The target is a bacterial addiction module toxin of the RelE/StbE family.

Target sequence: MRIIAKKTLREFWEIHADCEEQLKAWYRETEKSNFQSINQLKESYPSASILKENRIFYNIKGNTYRLIVKFNFEFQIGWIRFIGTHSEYDKINANEI

Starting binder: LRAFYEAAVPAMPRDDLITLKAAAQIDIDDGEEKEAKGEITDEGRFDLYQNQLLHSLIAEKLA

Predicted complex (target, then binder):
Amino acid sequence: MRIIAKKTLREFWEIHADCEEQLKAWYRETEKSNFQSINQLKESYPSASILKENRIFYNIKGNTYRLIVKFNFEFQIGWIRFIGTHSEYDKINANEI
Amino acid sequence: LRAFYEAAVPAMPRDDLITLKAAAQIDIDDGEEKEAKGEITDEGRFDLYQNQLLHSLIAEKLA
Repeated sequence: MRIIAKKTLREFWEIHADCEEQLKAWYRETEKSNFQSINQLKESYPSASILKENRIFYNIKGNTYRLIVKFNFEFQIGWIRFIGTHSEYDKINANEI
Repeated sequence: LRAFYEAAVPAMPRDDLITLKAAAQIDIDDGEEKEAKGEITDEGRFDLYQNQLLHSLIAEKLA
């Protein structure tokens, strides 16, 4: 599936080098995947949390970084809604992003 | 490829189109910057084309 925006992830790991390896691995694995539903995605990423409206919450480097991606499984597109530190995440309303 | 995005955009909720368009713009800006510097790869040029196509179809739908 296509993951958009690739630049958003690259800019983040250029600032936060300690997440680079895990974030690149997530990107490569997710891009190669053909998940047809949230259930299939959850089977591959059991620690991922399901949010409303096909949004998935990922922990990157333990609980240090948060990644939220919205998916359209029919058209095989995922787009980044949020990437940030734990404290940056606490300041947003995850249900509104 | 074009027919795929032409089918996809009308089928998506408006809120998704707005946020997806914004995400596509980020990679468009990046790809255009690389192209202007002569640093874009063939893969990067294809990604740029796909993002431009998606973005323009969304903009037309939202207009």

All structures and binding effects described here are model predictions, and experiments might show something different.

## Candidate 1: Lys34Asn

Lys34, on the binder's second helix, sits near the like charge of target Arg10. With asparagine there, predicted affinity is essentially unchanged, and the edit is not kept. Asn34 makes no lasting contact, so the repulsion it removes probably costs little.

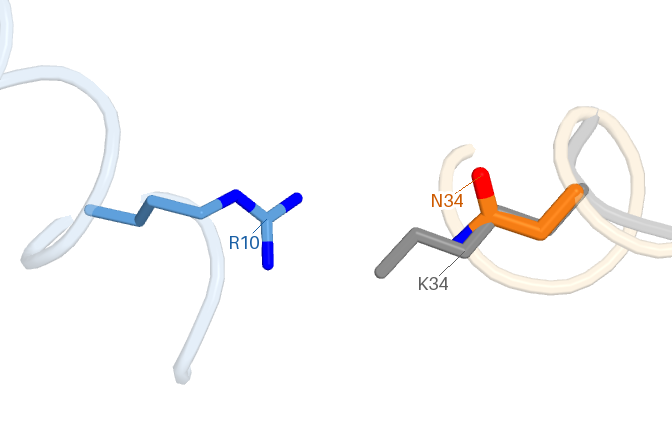
Lys34Asn beside target Arg10, with the old side chain in gray, the new one in orange and target residues in blue. Only one of the repeated predictions is pictured each time, with dashes for its possible hydrogen bonds; the text counts only contacts that most of the models share.

## Candidate 2: Leu20Met

Binder Leu20, also on helix 2, rests against target Trp79. The methionine version is predicted to bind about as well, so the starting design stays. Met20 reaches both Ile77 and Trp79 of the target, while binder Met12 shifts from Trp79 to target Phe75. This looks like an even trade of hydrophobic contacts.

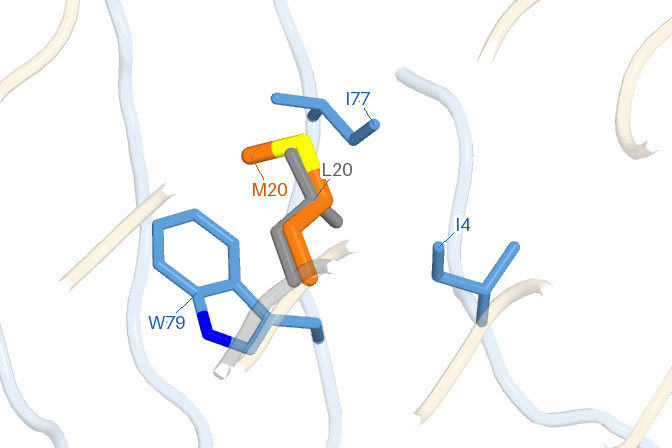
Leu20Met with target Ile4, Ile77 and Trp79.

## Candidate 3: Ala7Ser

On the binder's first helix, Ala7 only grazes target Phe75. Serine makes no real difference to predicted binding and is not adopted. It brushes the ring just as lightly, which suggests a position at the edge of the interface.

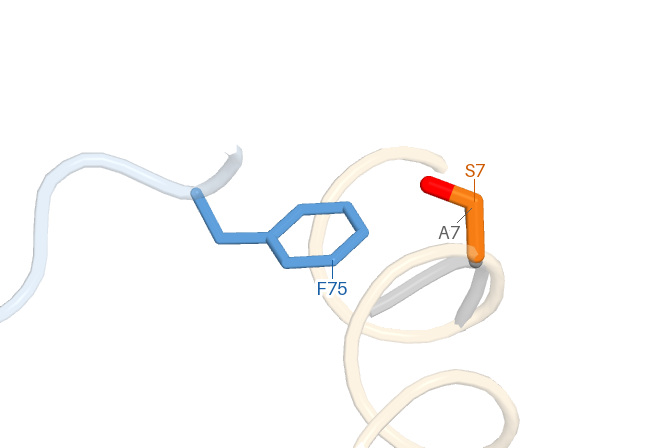
Ala7Ser near target Phe75.

## Candidate 4: Phe4Thr + Asp27Phe

Binder Phe4 lies against target Phe75. Asp27, on helix 2, contacts target Ala5 and Lys6 and hydrogen-bonds to the backbone of Lys6 and Lys7. Predicted affinity falls sharply, and the pair is discarded.

The binder can no longer be placed reliably, so there are no new contacts to read. Phenylalanine cannot replace the aspartate's hydrogen bonds, a plausible cause, but the two edits are not separated here.

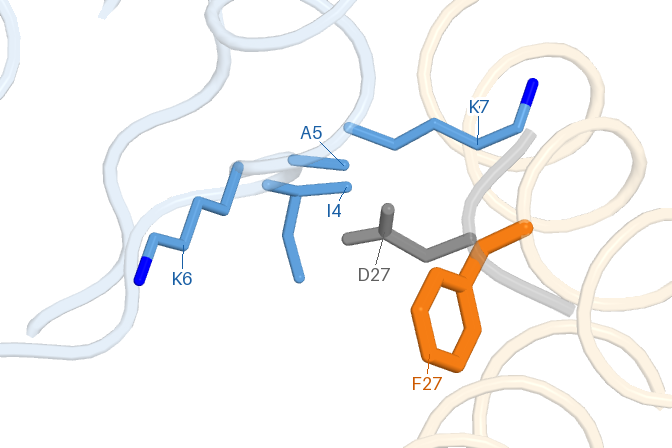
Asp27Phe with target Ile4, Ala5, Lys6 and Lys7.

## Candidate 5: Ala24Leu

Ala24, on binder helix 2, scarcely reaches target Ile4. The leucine variant is a better predicted binder and becomes the best design so far. Leu24 packs against Ile4, and the longer side chain probably buries hydrophobic surface that a methyl group leaves uncovered.

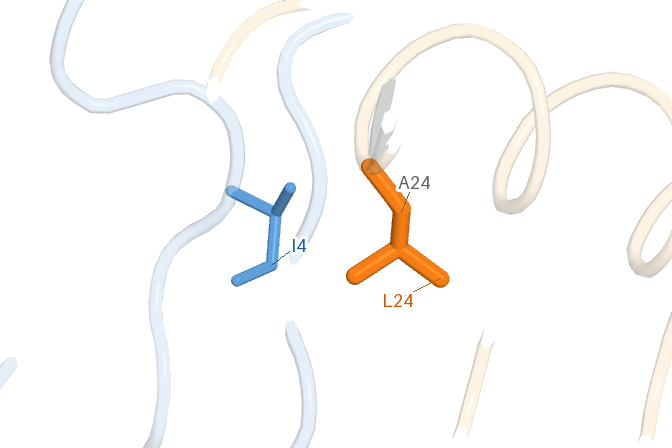
Ala24Leu beside target Ile4.

## Candidate 6: Asp16Asn + Thr19Ile

Both positions are on binder helix 2. Asp16 forms a salt bridge with target Lys70 and leans on Trp79, while Thr19 hydrogen-bonds to that tryptophan and touches target Arg81. This candidate is predicted to bind worse and is dropped.

Asn16 still touches Trp79 but offers Lys70 only a neutral hydrogen bond. Ile19 keeps the Arg81 contact and loses the bond to Trp79. Binder Glu43 also comes near the like charge of target Glu31. Any of these changes could contribute.

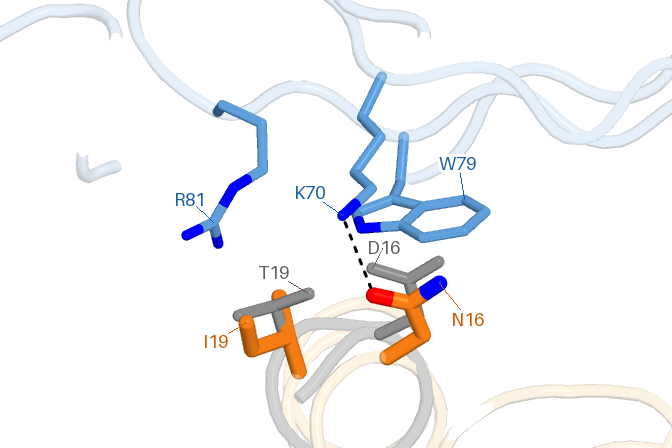
Asp16Asn + Thr19Ile with target Lys70, Trp79 and Arg81.

## Candidate 7: Thr19Lys + Leu20Met

In the best design so far, binder Thr19 contacts target Trp79 and Arg81, and binder Leu20 touches target Ile4, Ile77 and Trp79. Predicted affinity falls, and neither edit is kept.

Lys19 loses the hydrogen bond to Trp79 and brings positive charge near target Arg55 and Arg81, while Met20 gives up Ile4. The lysine is the likelier cause, since Leu20Met alone is neutral, although that comparison predates Leu24.

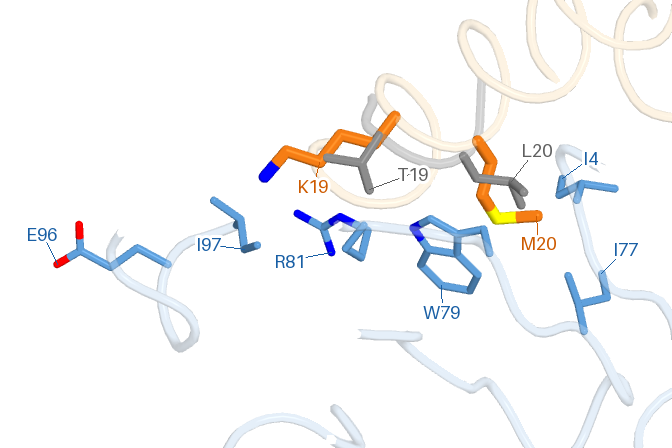
Thr19Lys + Leu20Met with target residues including Ile4, Ile77, Trp79 and Arg81.

## Candidate 8: Asp16Val

Here the binder's Asp16, which pairs with target Lys70 and touches Trp79, changes alone. The result is a poorer predicted binder and is set aside. Val16 retains only the Trp79 contact, pointing to the lost salt bridge as the reason. Binder Met12 also leaves Trp79, and binder Asp15 approaches the like charge of target Glu53.

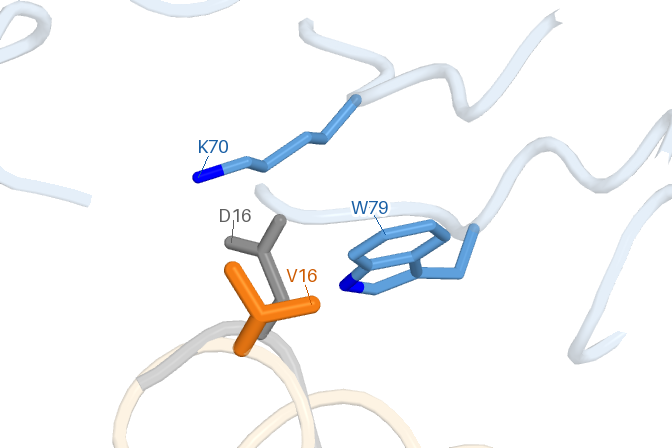
Asp16Val with target Lys70 and Trp79.

## Candidate 9: Leu1Met + Asp47Glu

Leu1, at the binder's N-terminus, has no stable contact with the target. Asp47, on helix 3, pairs with target Lys6 in the starting design but only skims target Arg2 in the best design so far. Predicted affinity rises, and both edits are carried forward alongside Leu24.

Glu47 forms a salt bridge with Lys6, although it also lies near target Glu31. Met1 stays out of the interface. Glutamate's extra reach is therefore an attractive explanation, but neither edit is tested alone.

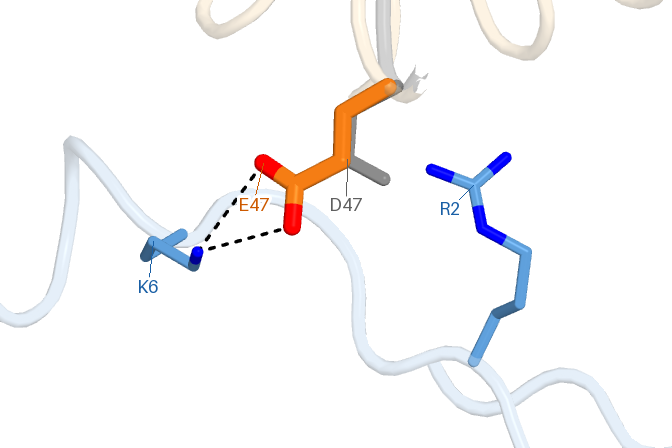
Asp47Glu with target Arg2 and Lys6.

## Candidate 10: Tyr5Phe

Tyr5, on binder helix 1, hydrogen-bonds to target Arg2. Without its hydroxyl the design is predicted to bind worse, so tyrosine stays. Phe5 hardly touches the arginine, suggesting that the hydrogen bond is what this position contributes.

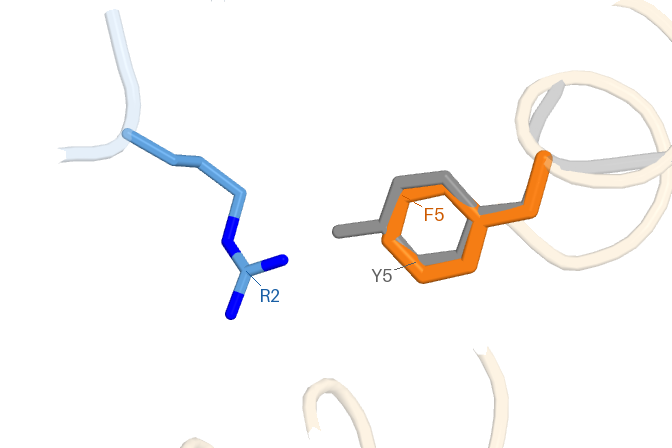
Tyr5Phe beside target Arg2.

## Candidate 11: Ala8Met + Lys34Gln

Binder Ala8, on helix 1, sits against target Phe75, and binder Lys34 remains near target Arg10. Predicted affinity holds level, and the pair is not taken up. Met8 adds a contact with target Ile77, while Gln34 removes the like charge and finds no steady partner. The contacts do not explain why these apparently helpful changes bring no gain.

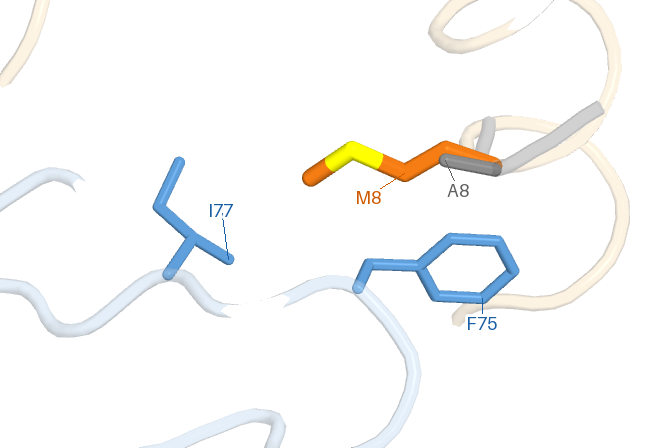
Ala8Met with target Phe75 and Ile77.

## Candidate 12: Phe4Tyr

This edit adds a hydroxyl to binder Phe4, whose ring meets target Phe75. The candidate is neither a better nor a poorer predicted binder, and Phe4 stays. Tyr4 keeps the packing and hydrogen-bonds to the Phe75 backbone, perhaps merely replacing a bond to water.

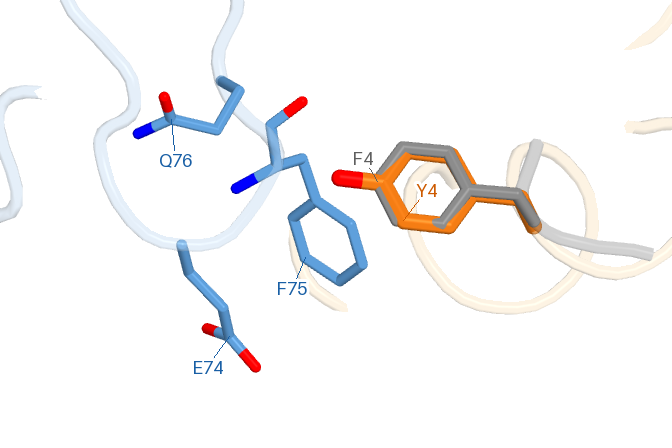
Phe4Tyr with target Glu74, Phe75 and Gln76.

## Candidate 13: Phe4Glu

The same binder ring on target Phe75 now gives way to an acidic side chain. Predicted binding is about the same, and the best design so far stands. Glu4 makes only glancing contact with Phe75, so the aromatic packing here appears dispensable.

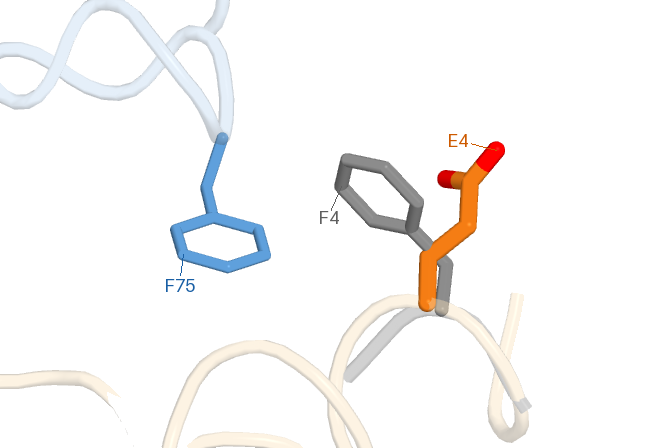
Phe4Glu near target Phe75.

## Candidate 14: Asp16Tyr

Tyrosine replaces binder Asp16, the partner of target Lys70 and neighbor of Trp79. This is a far poorer predicted binder, and it is rejected.

Tyr16 lies against target Asn72, Phe75 and Trp79, with no salt bridge. Binder Thr19 loses both its hydrogen bond to Trp79 and its contact with target Arg81, and binder Met12 moves from Trp79 to Phe75. The bulky ring seems to compound the loss of charge by dislodging its neighbors.

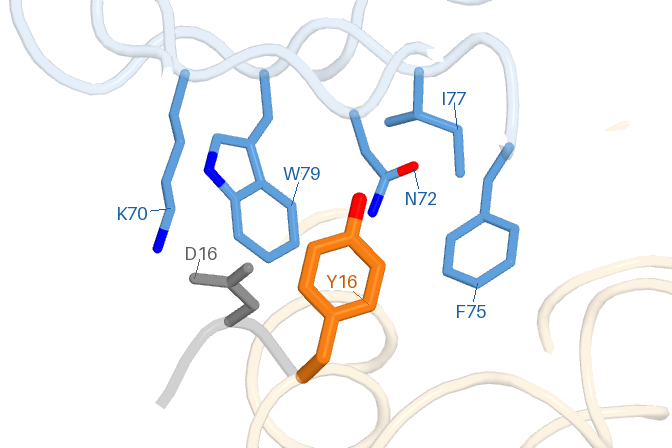
Asp16Tyr with target Lys70, Asn72, Phe75, Ile77 and Trp79.

## Candidate 15: Asp16Val

Valine again replaces binder Asp16 beside target Lys70 and Trp79, now in the design carrying Met1 and Glu47. Predicted affinity falls, and aspartate is retained. Val16 touches only Trp79, binder Met12 swaps Trp79 for target Phe75, and binder Leu20 loses target Ile77. Every replacement tried at position 16 removes the salt bridge, making that the likely common cause.

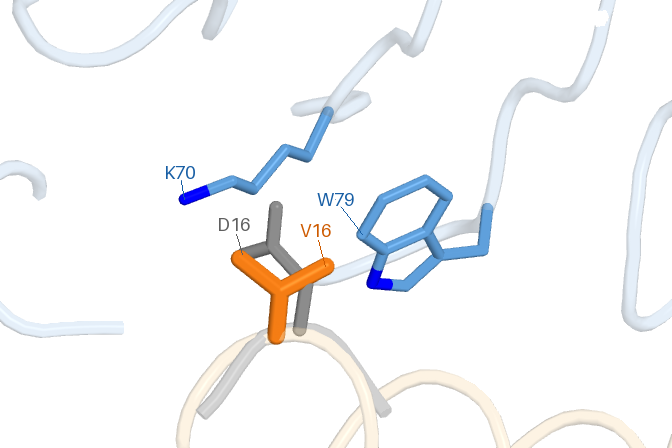
Asp16Val beside target Lys70 and Trp79.

## Candidate 16: Phe4Asp + Leu20Ala

Binder Phe4 contacts target Phe75, and binder Leu20 covers target Ile77 and Trp79. With both replaced, the design is predicted to bind much worse and is not kept.

Asp4 has no persistent contact, and Ala20 reaches only Trp79. Since position 4 tolerates glutamate, lost hydrophobic bulk at position 20 is a reasonable suspect. However, aspartate also suits helices poorly, and neither edit is isolated.

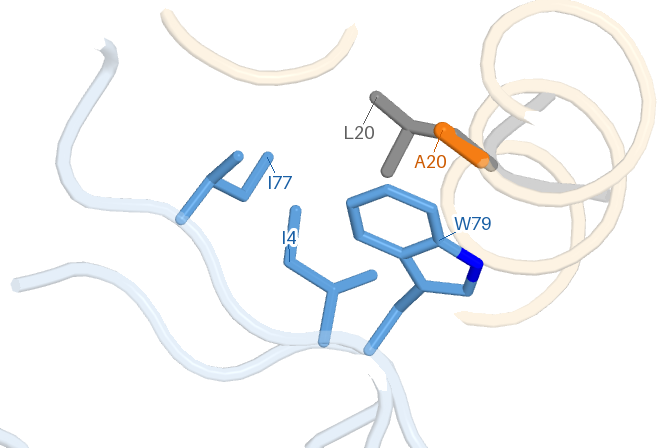
Leu20Ala with target Ile4, Ile77 and Trp79.

## The final design

The best design overall is candidate 9, which carries Leu1Met + Ala24Leu + Asp47Glu. It is predicted to bind far better than the starting design, and its interface is modelled with confidence.

Final binder: MRAFYEAAVPAMPRDDLITLKAALQIDIDDGEEKEAKGEITDEGRFELYQNQLLHSLIAEKLA

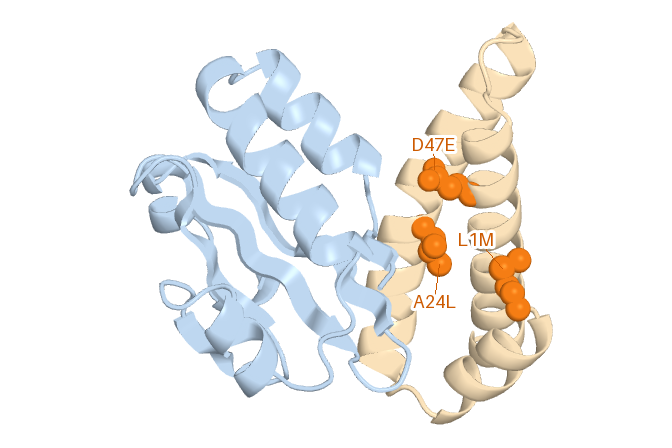
The final complex, with the target in pale blue, the binder in pale orange and the side chains that differ from the start as orange spheres.

## What this target wants from a binder

The predictions favor a binder whose second helix combines hydrophobic packing with well-placed polar groups. Leucine at position 24 covers target Ile4, and leucine or methionine at position 20 covers target Ile77 and Trp79. The best-supported polar requirement is Asp16, paired with target Lys70. Thr19, bonded to Trp79, and Asp27, bonded to the backbone of target Lys6 and Lys7, also look worth keeping, though the evidence comes from paired edits.

On the flanking helices, the predictions favor Tyr5 for its hydrogen bond to target Arg2, and probably Glu47 for its reach to target Lys6. Binder positions 4, 7, 8 and 34 accept some substitutions with no predicted gain. The changes to avoid are removing the charge or adding a bulky ring at position 16 and removing the hydroxyl at 5, along with, less certainly, a positive charge at 19, a small side chain at 20 or an aromatic ring at 27.